# Mutating a minibinder against a DUF86 protein

The target is a DUF86 domain-containing protein. Its largely helical site combines hydrophobic side chains with charged and polar ones.

Target sequence: MPRDARAYLADAIEACDAIVAAVEELDFQTYQGTRLVRSSVEREFILIGEALLVLSRVSEDIFASITQSRRIVDFRNQLTHQYPTVDDAIVWAIIEHDVPVLRTLTAP

Starting binder, 76 residues: MSEEEKALMVILELAQAMIIAFYAQDVKSGKISKEEAIKEAKEDFEEVISELSEEVKEPGEEMKDEIGERIEKILS

Backbone model:
């Protein structure tokens, strides 16, 4: 049986929490200069993209179009296949804006 | 907010982030102009909104309206 949608969303949120922990107290210059932090963050974004791709299989009427978006697949693939050409400033901008919003949305 | 609404909003946020990241990367790579990237990103995000339930369409439209400013900021 496939996992339910809540489980895959929880996986994505755990990845967001890992990103917050990995960049805690860092500025962009330190982030850019710290290979292990960048690698960890990029791994977590790959996991987020994978969680989105799986959601279409378990919640067809709610999530299918989102996980079929060509651009979500393309960015996940860039992180997987085009490292180190992924721009660190773009990744950092997502961390600064979207990760806090996601944590707020999922707070009890 | 119901669990279903929370799930939809999380999906919208993640989809927007991935779309913005993809197009910002394409602009930096020289594959597309900033103006075309903003137009395409809004169109792709509108497609995502159109597949979701009515309860998240208004928040989704507000997020779509932010795409241009977000891409501009990333590229500045």
């Amino acid at each position: 049986m496939p996992r339910d949608a809540r489980a895959y969303l929880a996986d994505a949120i755990e990845a967001c929490d890992a990103i917050v922990a990995a960049v805690e107290e860092l500025d962009f210059q330190t982030y850019q200069g710290t290979r292990l932090v960048r690698s960890s963050v990029e791994r977590e974004f790959i996991l987020i993209g994978e969680a989105l791709l799986v959601l279409s299989r378990v919640s067809e009427d709610i999530f299918a179009s989102i996980t079929q978006s060509r651009r979500i697949v393309d960015f996940r693939n860039q992180l997987t296949h085009q490292y180190p050409t992924v721009d660190d400033a773009i990744v950092w901008a997502i961390i600064e804006h979207d990760v806090p919003v996601l944590r707020t949305l999922t707070a009890p | 907010m119901s669990e279903e609404e929370k799930a939809l909003m999380v999906i919208l946020e993640l989809a927007q982030a991935m779309i913005i990241a993809f197009y910002a990367q394409d602009v930096k790579s020289g594959k597309i102009s900033k103006e075309e990237a903003i137009k395409e990103a809004k169109e792709d995000f509108e497609e995502v909104i159109s597949e979701l339930s009515e309860e998240v369409k208004e928040p989704g439209e507000e997020m779509k309206d932010e795409i241009g400013e977000r891409i501009e900021k990333i590229l500045s």

All structures and binding effects here are computed, not measured. Each design mutates the current lead, initially the starting binder, and its mutations carry forward only if it takes the lead. Mutated positions belong to the binder, and the residues they touch to the target.

## L to M at position 14

L14, in binder helix 1, packs against target I48, L52 and L102. Would this design be predicted to bind weaker than the current lead, or stronger?

Result: Probably neither. Methionine trades target L52 for C16 and F45, apparently an even hydrophobic exchange.

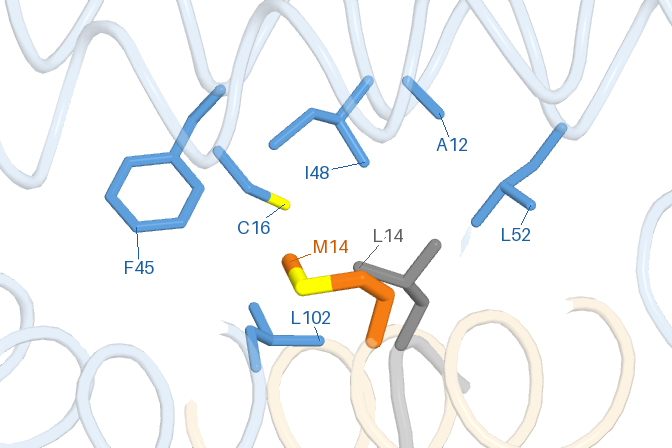
L to M at position 14 (old side chain gray, new orange), with target C16, F45, I48, L52 and L102 in blue. These views use one predicted model apiece and draw its polar contacts as dashes; the text follows the consensus of the predictions, so the two can differ.

## A to K at position 17, M to R at position 18

In helix 1, A17 touches target D98, and M18 touches I72 and F75. Is predicted binding lost?

Result: Yes, it declines sharply, and no reliable binding arrangement emerges. Long, charged side chains probably fit this partly hydrophobic surface poorly.

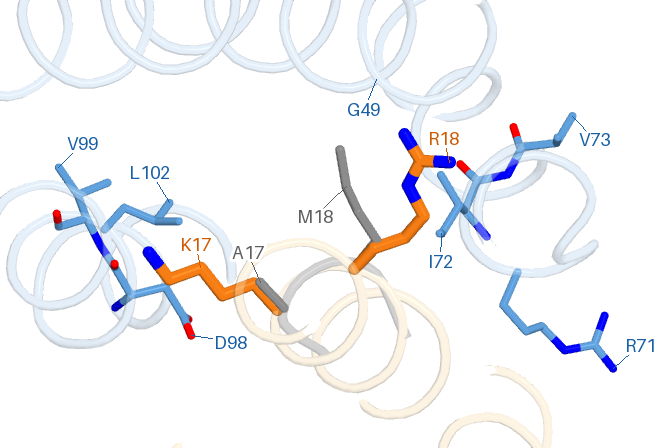
Both mutations overlaid on the earlier pose, near target R71, I72 and D98.

## L to F at position 14, A to V at position 17

L14 sits among target I48, L52 and L102, and A17 against D98. Does this pair reduce predicted binding?

Result: Yes, it reduces it. Phenylalanine adds target A12 and C16, and valine adds I94, but either may crowd the interface.

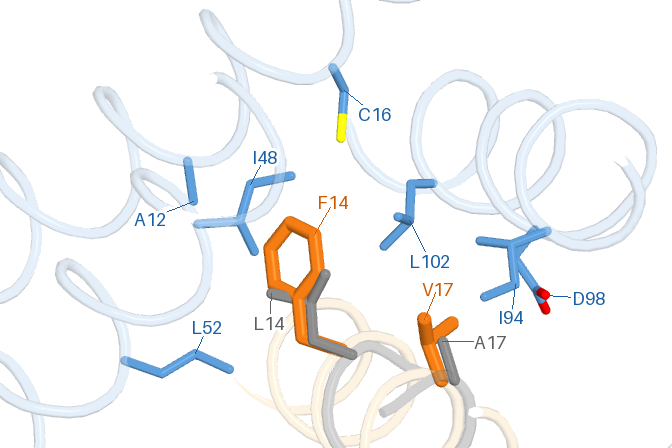
F14 and V17 with target A12, C16, I94 and D98.

## V to I at position 10, D to N at position 26

In helix 1, V10 contacts target L9, L102 and L105, while D26 grazes Q78. How does predicted binding compare after these mutations?

Result: It is better, and this design takes the lead. Isoleucine trades target L9 for I13 and T106, while asparagine remains peripheral. Better packing is plausible, though neither mutation is isolated.

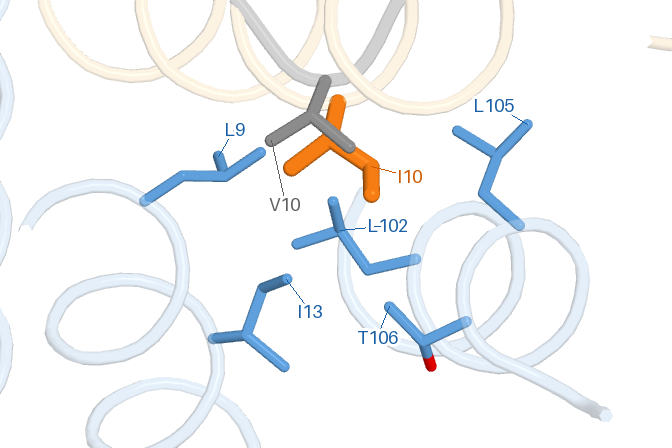
V to I at position 10, with target I13, L102, L105 and T106.

## F to Q at position 22, Y to D at position 23

In helix 1, F22 lies against target R71, D74 and Q78, and Y23 hydrogen-bonds to R71. Is predicted binding weaker or stronger?

Result: Stronger, most likely, and both mutations carry forward. Glutamine hydrogen-bonds to target Q78 and the F75 backbone, while aspartate forms a salt bridge with R71. This polar patch seems to favor polar partners.

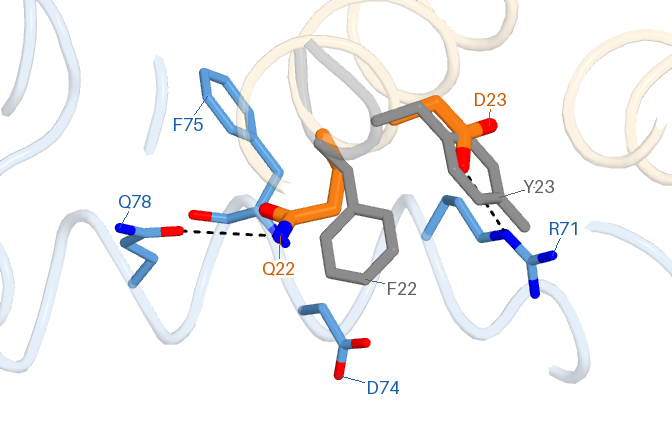
Q22 and D23 with target R71, D74, F75 and Q78.

## A to I at position 15, Q to K at position 22

A15, in helix 1, brushes target L52 and I72, while Q22 hydrogen-bonds to F75 and Q78. Is predicted binding lost?

Result: Yes, it declines. Isoleucine rests on target I72, but lysine touches only D74. The missing hydrogen bonds may be responsible.

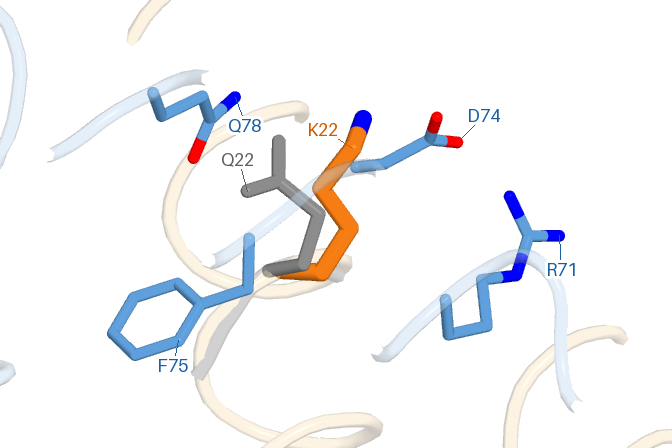
Q to K at position 22, with target D74, F75 and Q78.

## Q to Y at position 25, L to M at position 52

Q25, in helix 1, touches target Q78, V86 and I90 and hydrogen-bonds to the D87 backbone. Loop residue L52 contacts target I62 and F63. Do these mutations reduce predicted binding?

Result: No, binding holds, and the lead stays. Tyrosine shifts to target P84, and methionine keeps F63. New contacts, including binder E4 with target M1, may offset the losses.

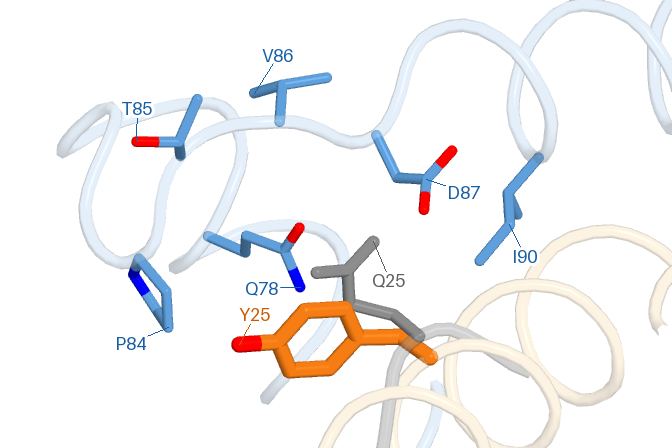
Q to Y at position 25, with target P84, V86, D87 and I90.

## N to D at position 26

N26 has no lasting target contact. With aspartate restored, how does predicted binding compare?

Result: It is comparable, so N26 stays. Aspartate forms a salt bridge with target R71, perhaps redundantly, since binder D23 and E40 already pair with it.

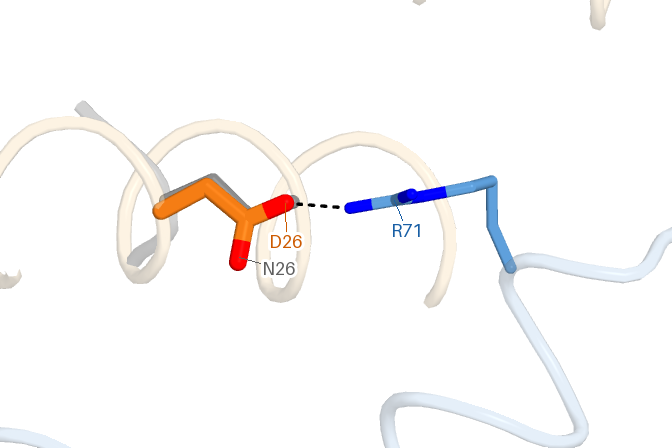
N to D at position 26, with target R71.

## E to Y at position 40, E to L at position 51

In helix 2, E40 forms a salt bridge with target R71, and E51 hydrogen-bonds to A64 and S65. Would predicted binding be weaker or stronger?

Result: Weaker, most likely. Tyrosine hardly reaches R71, and leucine merely rests on S65. Either lost polar interaction could explain it.

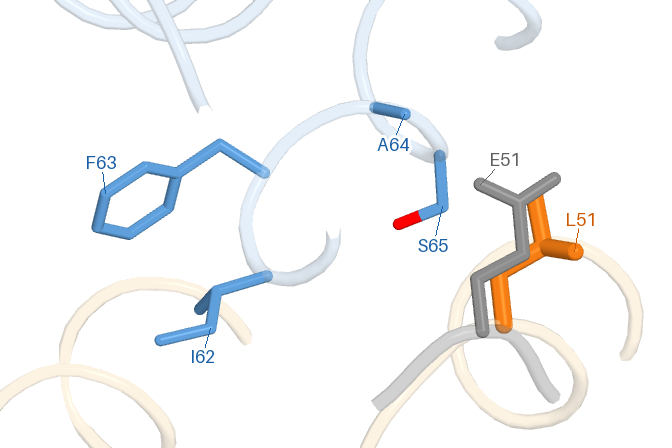
E to L at position 51, with target A64 and S65.

## E to S at position 66, R to A at position 70

In helix 3, E66 grazes target H97, while R70 packs against H97 and forms a salt bridge with D98. Is predicted binding lost?

Result: Yes, it falls steeply. Neither short replacement maintains target contact. Losing arginine is the likelier cause, given its closer engagement.

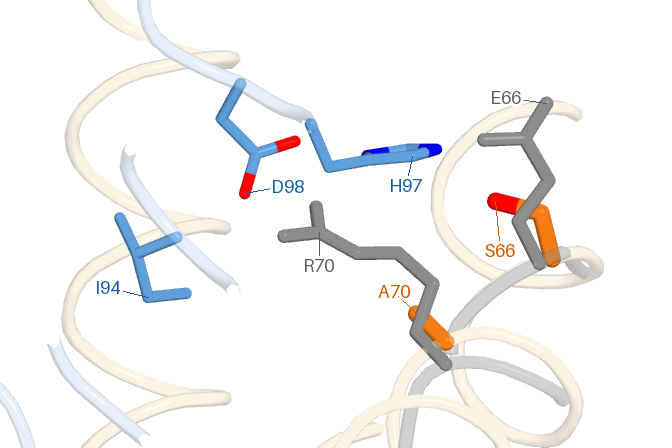
S66 and A70 with target H97 and D98.

## Q to F at position 25, R to K at position 70

Q25 hydrogen-bonds to the target's D87 backbone, and R70 engages H97 and D98. Does this pair reduce predicted binding?

Result: Yes. Phenylalanine touches target Q78 and P84 without that hydrogen bond, and lysine keeps the salt bridge but loses H97. Since tyrosine was tolerated at 25, suspicion leans toward lysine.

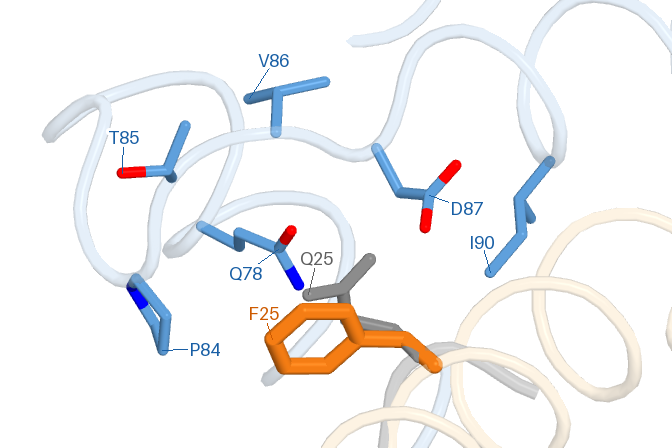
Q to F at position 25, with target Q78, P84 and D87.

## A to E at position 7

A7, early in helix 1, touches target M1. How does predicted binding compare with glutamate here?

Result: It is better, and this design becomes the current lead. Glutamate keeps M1, reaches target L9 and forms a salt bridge with R6. Its length and charge probably both help.

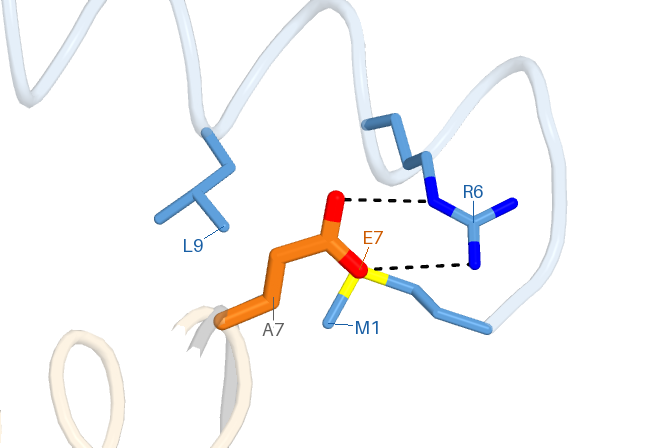
A to E at position 7, with target M1, R6 and L9.

## E to D at position 7, R to I at position 70

E7 contacts target M1, R6 and L9, and R70 engages H97 and D98. Is predicted binding weaker or stronger?

Result: Weaker, most likely. Aspartate keeps the R6 salt bridge but no longer packs against that residue. Isoleucine touches H97 but cannot pair with D98. Either shortfall could matter.

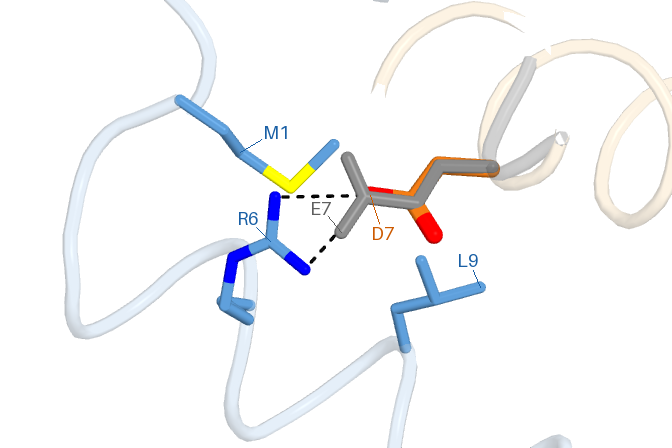
E to D at position 7, with target M1, R6 and L9.

## L to K at position 14, E to V at position 40

L14 packs against target I48, L52 and L102, and E40 pairs with R71. Is predicted binding lost?

Result: Yes, it drops sharply. Lysine lies against target C16 and I48, where burying a charge is probably costly. Valine touches R71 without a salt bridge.

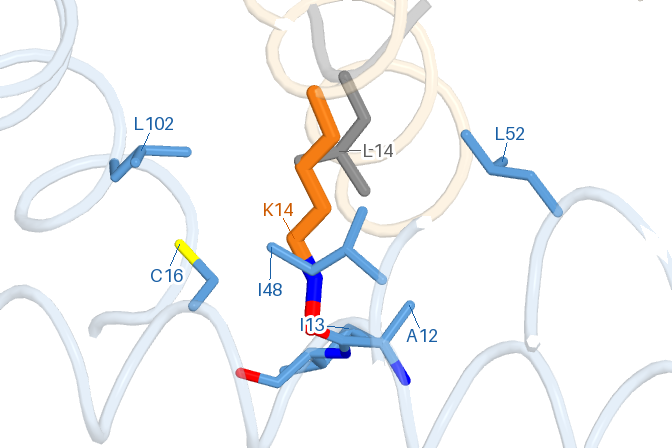
L to K at position 14, with target C16, I48, L52 and L102.

## L to E at position 14, Q to E at position 22

L14 occupies the same hydrophobic pocket, and Q22 hydrogen-bonds to target F75 and Q78. Do glutamates reduce predicted binding?

Result: Yes, greatly. E14 retains only target L52, while E22 loses the hydrogen bonds and approaches the negative D74. Charge burial and repulsion may both contribute.

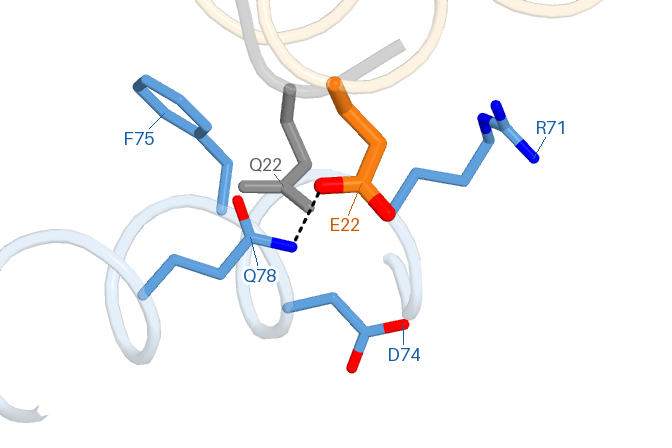
Q to E at position 22, with target R71, D74, F75 and Q78.

## Q to F at position 22, E to K at position 40

Q22 hydrogen-bonds to target F75 and Q78, and E40 pairs with R71. How does predicted binding compare after these mutations?

Result: It is worse. Phenylalanine touches only Q78, and lysine brings positive charge near R71. Both plausibly weaken the fit to this patch.

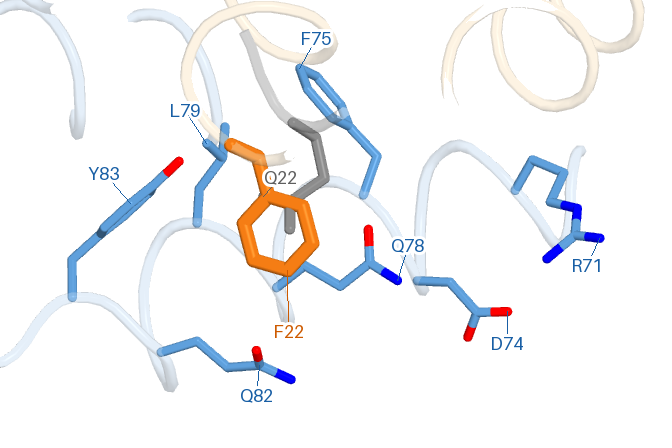
Q to F at position 22, with target R71, F75 and Q78.

## E to L at position 7, L to K at position 52

E7 pairs with target R6, and binder L52 rests on F63. Would predicted binding be weaker or stronger?

Result: Weaker, most likely. Leucine keeps only target L9, and lysine exchanges F63 for a hydrogen bond to S65. The lost salt bridge is a plausible cause.

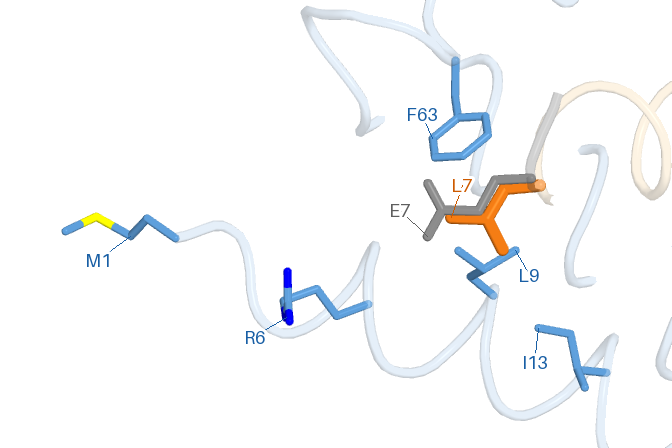
E to L at position 7, with target M1, R6 and L9.

## I to A at position 10, L to N at position 52

I10 contacts target L9, I13, L102, L105 and T106, and binder L52 touches F63. Is predicted binding lost?

Result: No, it is preserved, and the lead stays. Alanine gives up most of that packing, while asparagine keeps F63 and hydrogen-bonds to the I62 backbone. Either this compensates, or bulk at 10 matters less than it seemed.

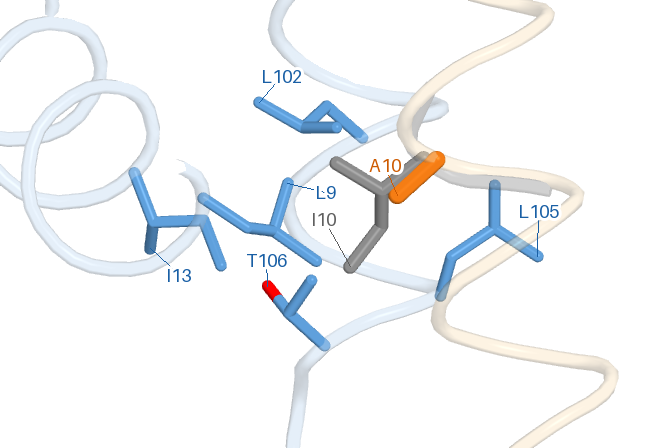
I to A at position 10, with target L9, I13, L102, L105 and T106.

## The best design

The best design is the one that introduces A to E at position 7. It also carries I10, Q22, D23 and N26, and is predicted to bind far better than the start, with a confidently modelled interface.

Final sequence: MSEEEKELMIILELAQAMIIAQDAQNVKSGKISKEEAIKEAKEDFEEVISELSEEVKEPGEEMKDEIGERIEKILS

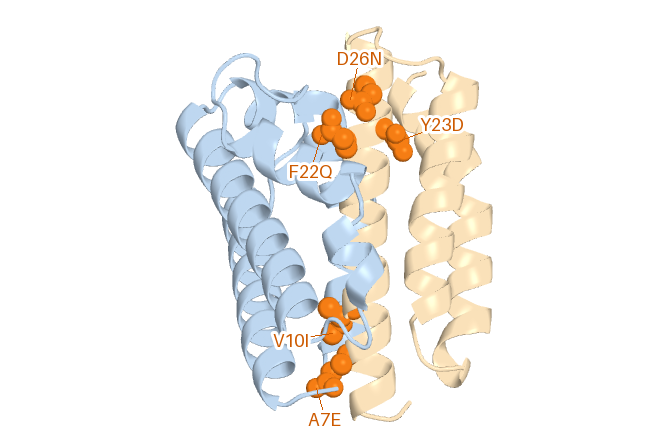
The final complex, with the target pale blue, the binder pale orange and mutated side chains as orange spheres.

## What this target wants

The predictions favor a hydrophobic face on binder helix 1, with leucine or methionine at 14 and the original A17 and M18. Around it, they favor glutamate at 7 for target R6, glutamine at 22 for Q78 and the F75 backbone, and acids at 23 and 40 for R71. Glutamate at 51 suits target A64 and S65, and arginine at 70 engages both H97 and D98. Positions 10, 25, 26 and 52 appear more forgiving.

The predictions disfavor charges at 14, 17 and 18, extra bulk at 14 and 17, positive charge at 40, and replacing Q22 or R70. Most of this evidence comes from paired mutations, so individual preferences remain inferences.